A binder for this site has to cover greasy patches of leucine, isoleucine and valine while accommodating the lysines, arginines and amides around them. The target is a death-on-curing family protein from Paucilactobacillus, and the binder is a 72-residue minibinder that meets it mainly with its second and third helices.

Target sequence: MNNIIYLTADIVIAINHQIVEINGVPKQKASIKDSKALESLIALPKQTSFGQELYPSMSAKAAIIFIKIIKKHVFADANKRTAVISLLWFLRKNNYNLNVNQKQLADYTLLIAKTDDNQLNYNNIIRWIDERISKTV

Starting binder: QMSSKELKEEIEKLIEEAEEIIENGEDEKKFIPYVQELFVVLIDYALDKNANWSLVKRAFNVAIAELDDIVD

Co-folded model of the target and the binder:
Amino acid sequence: MNNIIYLTADIVIAINHQIVEINGVPKQKASIKDSKALESLIALPKQTSFGQELYPSMSAKAAIIFIKIIKKHVFADANKRTAVISLLWFLRKNNYNLNVNQKQLADYTLLIAKTDDNQLNYNNIIRWIDERISKTV
Amino acid sequence: QMSSKELKEEIEKLIEEAEEIIENGEDEKKFIPYVQELFVVLIDYALDKNANWSLVKRAFNVAIAELDDIVD
């Protein structure tokens, strides 16, 4: 997994800002509710414990970012759509296609959003992504 | 690394392809790969200090139009 291109806070903020601006939501400067939480979640894909990555696979890295953007509500608006676009960006920047249609992606995003944090099965979400990605190179 | 001009041209091409997919009603697995590519190019372009923001807004609108069912 060397040479992975990761999301940065600036990229995620730019994504959220464009979604909010397209929808015509006023008060653009109030889009971030918790900038510290954003910096923390952006660091998660690289997190290690006892010298080993907690999220070693591409699908695991993608999953943790996707879940945390949905659940942590770091933005005032459009957290789910920000999560979807961030997921798509991360996978494609690293040469993976996500092989789903829009309904599958939307339904799964809503399922994660509606599931209580203590009921989320991270391994199932990682597998869902892993089964649906393919490397383009 | 693509130049600002190259990014602009690629965005315009990807917008046209995405609009054709939407117009023709093709909702197979082809649309998400196009949206992925568009977002990569678009985000790189949007972070460029010389970005054409009118194009950025149009590209985002095309790309997320089919994701409107996702409600925060």

All structures and effects on binding described here come from prediction, with no laboratory measurement behind them. Each mutant changes the binder and is compared with the parent, the best design so far.

## Mutant 1

Problem: What does K29E/F60Y do to the starting design?

Solution: It is predicted to bind better and becomes the parent. On the third helix, Y60 keeps phenylalanine's contacts with target Q18 and I22, adds a hydrogen bond to Q18 and reaches I85. On the second, E29 only grazes target V100, where lysine had rested. The hydroxyl is the likelier help, though neither change is isolated.

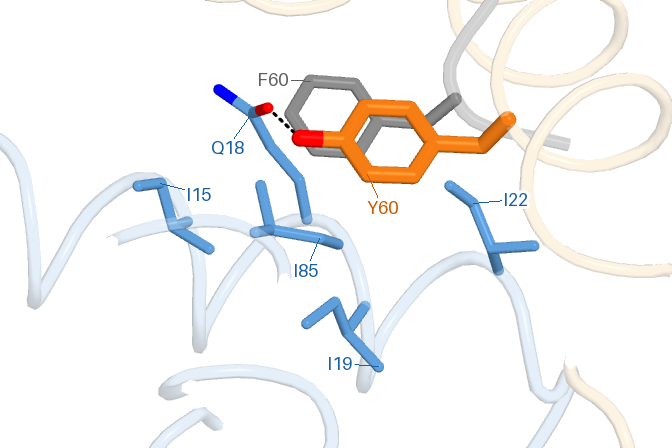
F60Y near target Q18, I22 and I85, with the old side chain gray, the new orange and target residues blue, as in all close-ups. Dashes in these pictures mark polar contacts in a single prediction; the text goes by what most predictions agree on, which may be fewer bonds.

## Mutant 2

Problem: How does L47I/I64F fare?

Solution: Predicted binding is reduced. I47 loses leucine's faint touch on target A14, while the larger F64 lies against target R81 and I85. The contacts do not clearly explain the decline.

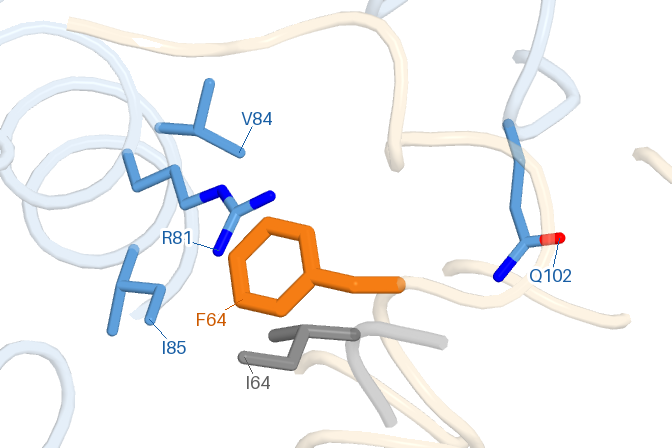
I64F beside target R81, V84 and I85.

## Mutant 3

Problem: What follows from Y60F/E66Q/D68S?

Solution: This mutant is predicted to bind worse. F60 gives up the hydrogen bond to target Q18 and the contact with I85. Q66 makes a backbone hydrogen bond to target Q102 and S68 brushes it, but binder F31 and I32 lose that residue. Either set of losses could matter.

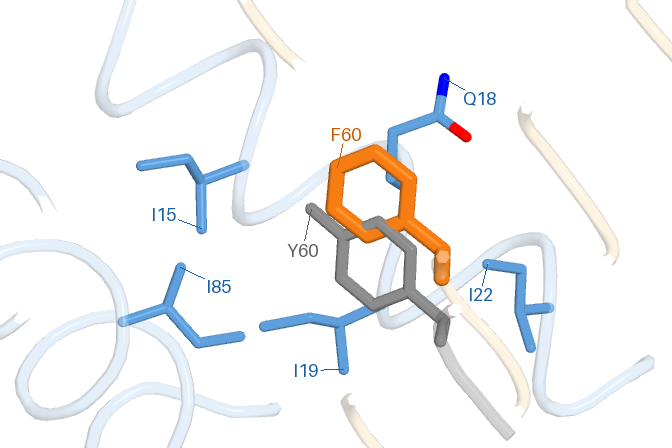
Y60F near target Q18, I22 and I85.

## Mutant 4

Problem: What is the effect of F31M/I43L/Y60F?

Solution: It is computed to be strongly unfavorable, and the binder cannot be placed reliably. In the parent, F31 meets target Q102, I43 covers target I15 and W89, and Y60 bonds to target Q18. All stay hydrophobic, so shape or the missing hydroxyl may be responsible.

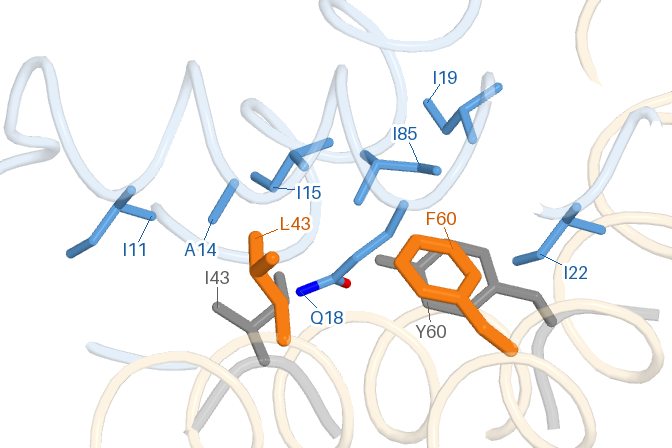
Y60F and I43L laid onto the parent's pose, near target I15, Q18 and I22.

## Mutant 5

Problem: Where does F31H/Q36E/L67T lead?

Solution: Predicted binding is greatly reduced, with no trustworthy binding geometry. The parent's Q36 hydrogen-bonds to the backbone of target L88, Y96 and L98, and glutamate cannot donate such bonds. F31 and L67, both against target Q102, also turn more polar, so the cause is unresolved.

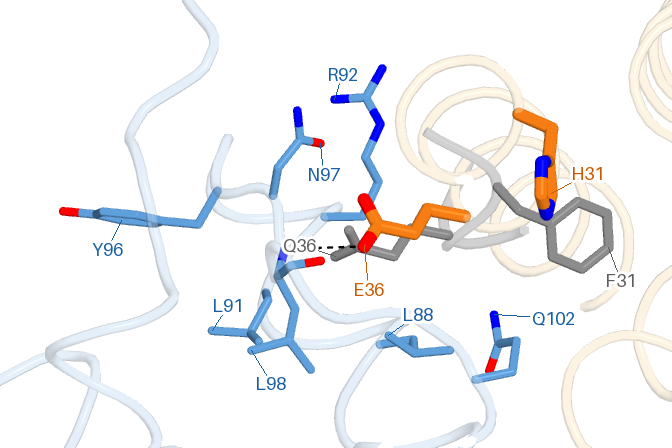
Q36E and F31H with target L88, Y96, L98 and Q102.

## Mutant 6

Problem: How does E29I/P33N/I64L compare?

Solution: Predicted binding is improved, and this becomes the parent. I29 settles against target N99 and V100, plausibly a better match for valine than glutamate was. N33 keeps proline's contact with target N97, and L64 sits more fully on target I85. Any of these may contribute.

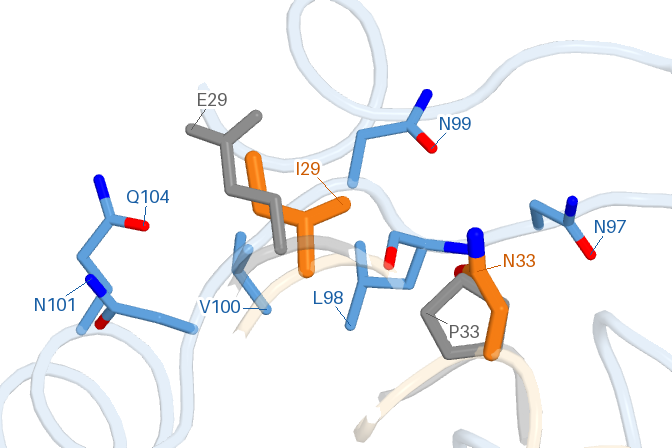
E29I and P33N along target N97, N99 and V100.

## Mutant 7

Problem: What happens with N61L/L67E on the third helix?

Solution: The pair is predicted to bind far worse. N61 only skimmed target I22, whereas L67 leaned on target Q102, and neither replacement holds a lasting contact. Putting a charge in place of an interface leucine is the more plausible cost.

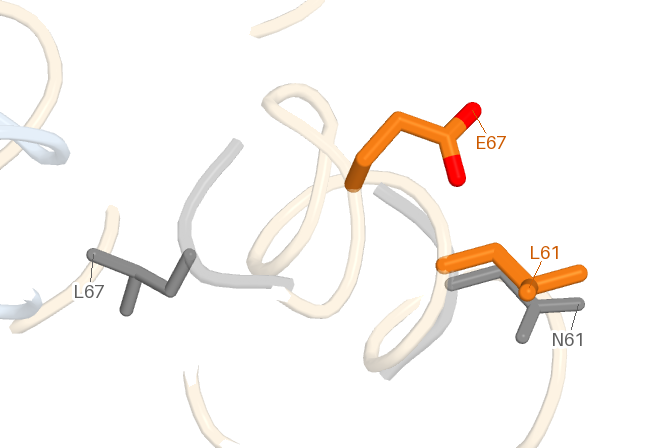
L67E and N61L, with the parent laid onto the new pose and no target residue close enough to draw.

## Mutant 8

Problem: What does I32M/D72E do?

Solution: Predicted binding is essentially unchanged, and the parent stays. M32 keeps target V100 and Q102 and trades N101 for L88. At the binder's tip, D72 had a salt bridge to target K80 and backbone hydrogen bonds to A78, N79 and K80, while E72 makes no stable contact. That network may be worth little, perhaps because it holds an acid near target D77.

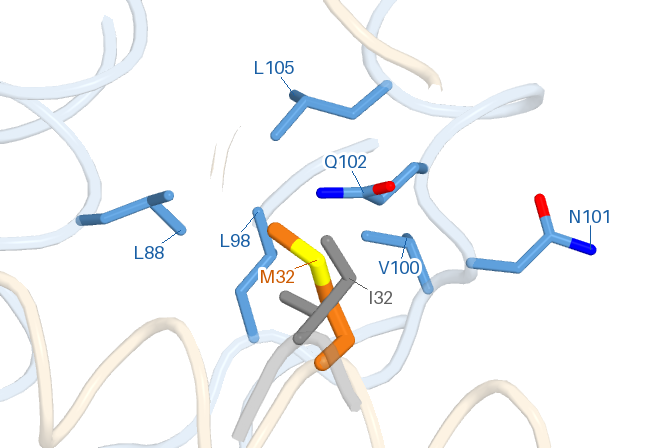
I32M among target L88, V100, N101 and Q102.

## Mutant 9

Problem: And V35Q/D72E?

Solution: This combination is computed to be very unfavorable. Here E72 keeps the salt bridge to target K80, while Q35 swaps valine's light touch on target L88 for one on Q102. Since D72E was tolerated in mutant 8, suspicion falls on the polar side chain at 35.

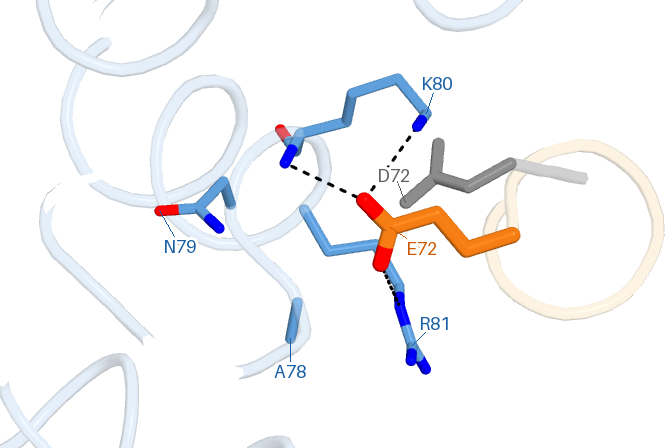
D72E near target A78 and K80, with the parent laid onto the new pose.

## Mutant 10

Problem: What comes of E37W/W53R?

Solution: Predicted binding is sharply reduced, and the pose becomes uncertain. Tryptophan at 37 removes the salt bridge to target R92 and adds bulk. Arginine at 53 removes a broad ring from target Q18 and E21. Either could upset the fit.

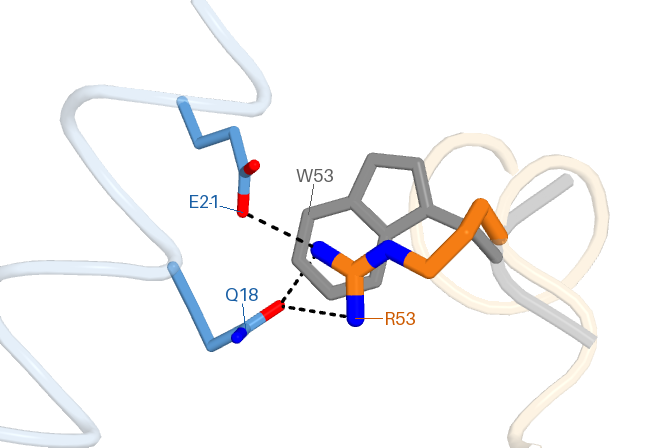
W53R beside target Q18 and E21.

## Mutant 11

Problem: How does I32H/D72F perform?

Solution: It is predicted to bind worse. H32 gains hydrogen bonds to the backbone of target L98 and V100, and F72 exchanges aspartate's polar network for contact with target K80 and R81. Histidine's bonds may not repay its removal from water, but the effects are not separated.

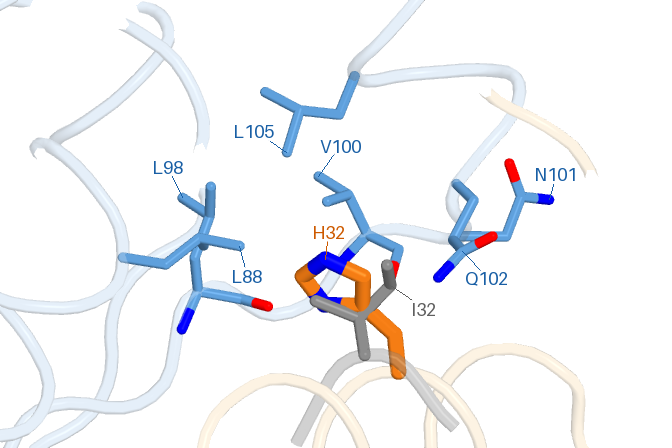
I32H near target L88, L98, V100 and Q102.

## Mutant 12

Problem: What does F31Y/K57N/I70K bring?

Solution: Predicted binding is much reduced, with no dependable placement. In the parent, F31 contacts target Q102, K57 contacts target I22, and I70 nestles among target K80, R81, A106 and T109. Lysine at 70 could be repelled by those basic neighbors, although the other changes remain suspects.

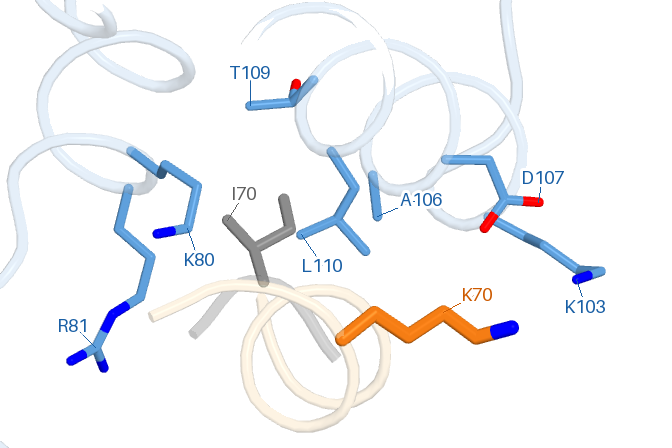
I70K near target K80, R81, A106 and T109.

## Mutant 13

Problem: What is the result of Q36A/D72S?

Solution: It is computed to be unfavorable. A36 still touches target L88 and R92 but loses glutamine's hydrogen bonds to the target backbone. S72 retains just a backbone hydrogen bond to target K80. Mutant 8 tolerated losing the contacts at 72, which points toward Q36A.

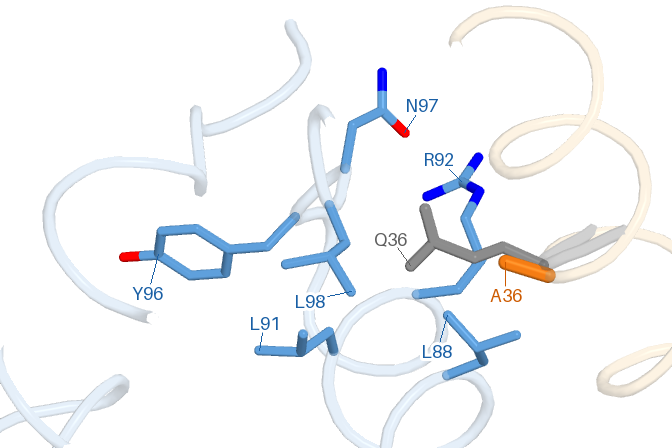
Q36A with target L88, R92, Y96 and L98.

## Mutant 14

Problem: How does Y60W/V71E turn out?

Solution: The mutant is predicted to bind much worse. W60 keeps tyrosine's partners, including the hydrogen bond to target Q18, and adds target I15. E71 loses valine's backbone hydrogen bond to target K80. Binder Q36 also loses its bond to target L88, so the larger ring may shift the fit, or the new charge may be at fault.

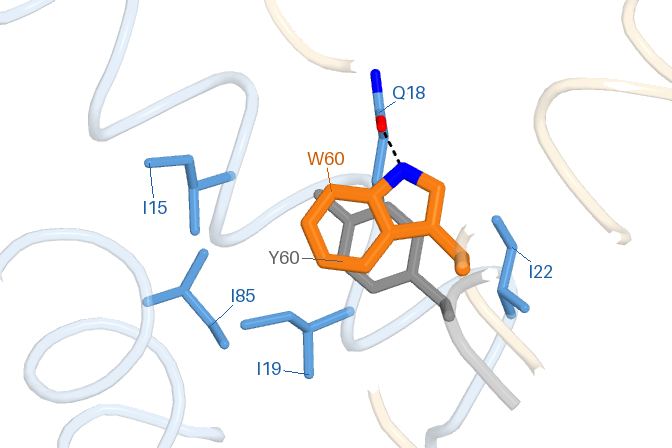
Y60W among target I15, Q18, I19, I22 and I85.

## Mutant 15

Problem: What about F31Y/Y60F/E66Q?

Solution: Predicted binding is greatly reduced. Y31 and Q66 both stay against target Q102, but F60 loses the hydrogen bond to target Q18 and contact with I19 and I85. Every return to phenylalanine has accompanied a decline, which suggests the hydroxyl matters, though other changes always came along.

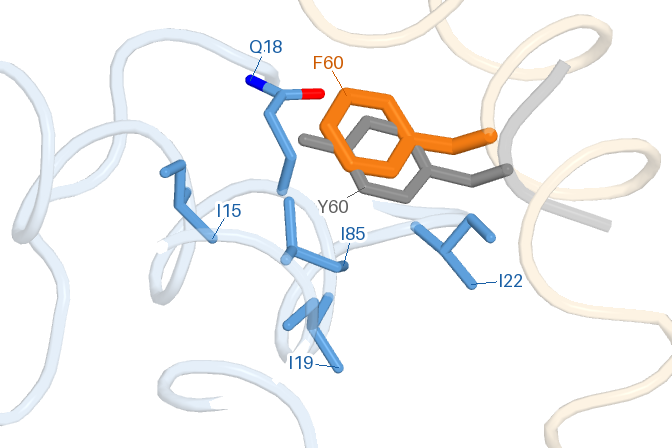
Y60F beside target Q18, I19, I22 and I85.

## Mutant 16

Problem: What does I15V/I32P/W53K do?

Solution: It is computed to be highly unfavorable. Binder position 15, on the first helix, has no regular target contact either way. P32 loses target V100, N101 and Q102, and K53 loses target Q18 and E21. Proline, lacking a backbone NH, may also distort the second helix.

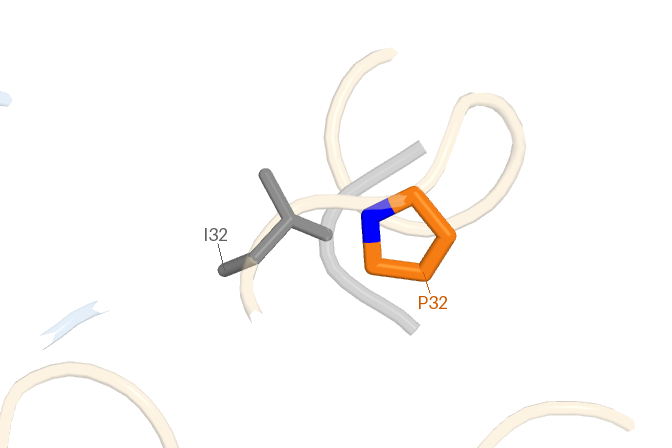
I32P, with the parent laid onto the new pose and no target residue near enough to draw.

## Mutant 17

Problem: How does E28D/I32M fare?

Solution: Predicted binding stays about the same, and the parent is kept. The shorter D28 hydrogen-bonds to target N101 but leaves Q102, while M32 again reaches target L88. Methionine appears an acceptable substitute at 32, with no evident advantage.

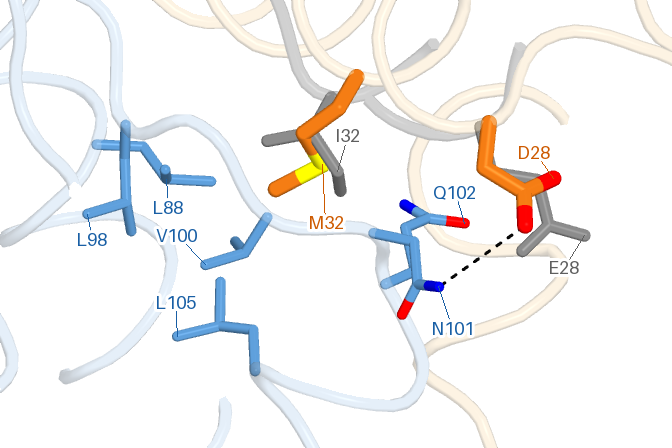
I32M and E28D near target L88, N101 and Q102.

## Mutant 18

Problem: What follows from E37A/D72F?

Solution: The pair is predicted to bind better and becomes the parent. A37 gives up the salt bridge to target R92. F72 drops aspartate's polar network, ends the like-charge approach to target D77 and rests against K80 and R81, whose long aliphatic stems can suit a ring. D72F also appeared in mutant 11, so either I32H masked a benefit there or E37A supplies the gain here.

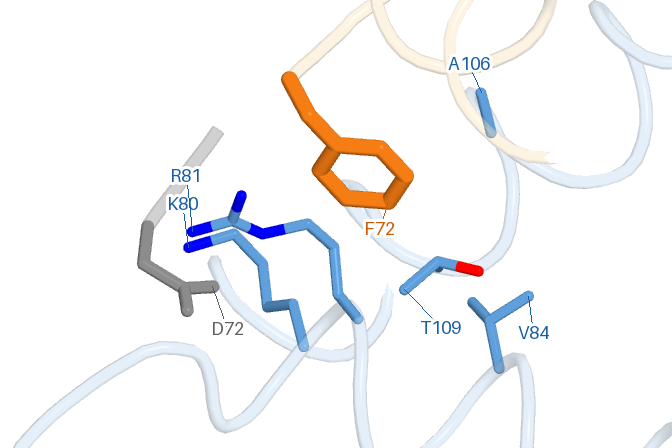
D72F against target K80 and R81, with the parent laid onto the new pose.

## Mutant 19

Problem: What is the effect of V71P/F72H?

Solution: Predicted binding is severely reduced. P71 leaves target A106 and only grazes R81, while H72 moves from target K80 and R81 to D77 and A78. Proline may disrupt the end of the third helix, and histidine offers less hydrophobic surface.

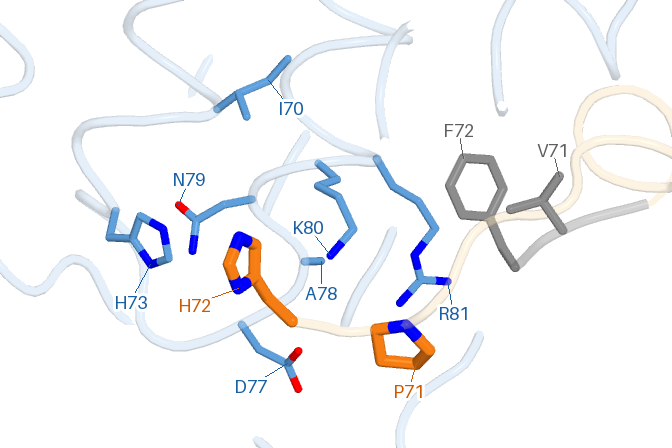
F72H and V71P near target D77, A78, K80 and R81, with the parent laid onto the new pose.

## What the target wants

The best design is mutant 18, which carries K29I/P33N/E37A/F60Y/I64L/D72F relative to the start. It is predicted to bind far better, with a confidently modelled interface.

Final binder: QMSSKELKEEIEKLIEEAEEIIENGEDEIKFINYVQALFVVLIDYALDKNANWSLVKRAYNVALAELDDIVF

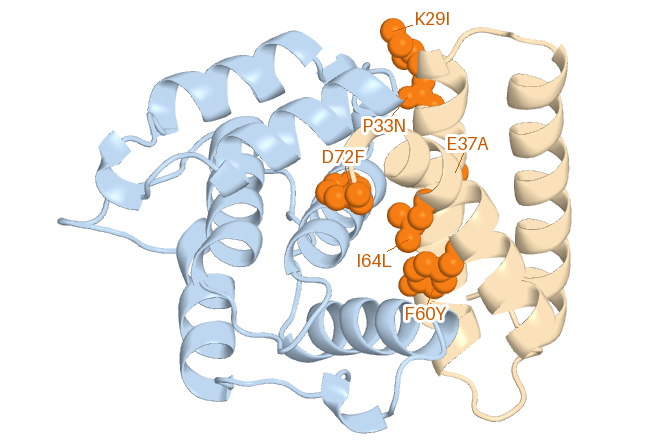
The final complex, target pale blue and binder pale orange, with side chains that differ from the start as orange spheres.

Changes always came in groups, so preferences at single positions are inferences. On the binder's second helix, the predictions favor hydrophobic side chains at 29, 31 and 32 against target N99 to Q102, and glutamine at 36 to bond with the backbone of target Y96 and L98. Binder F39, never varied, covers target I85 and L88, and I43 covers target I15.

On the third helix, they favor tyrosine at 60 for target Q18 and I22, tryptophan at 53, and aliphatic side chains at 64, 67, 70 and 71 facing target I85, L105 and A106. Phenylalanine at 72 fits against target K80 and R81, and the salt bridges from binder 37 and 72 appear dispensable.

The predictions argue against charges at 53, 67, 70 and 71, glutamine at 35, proline at 32 or 71, and replacing F31 or Q36. Overall they favor close nonpolar fit, supported by well-placed hydrogen bonds from Q36 and Y60.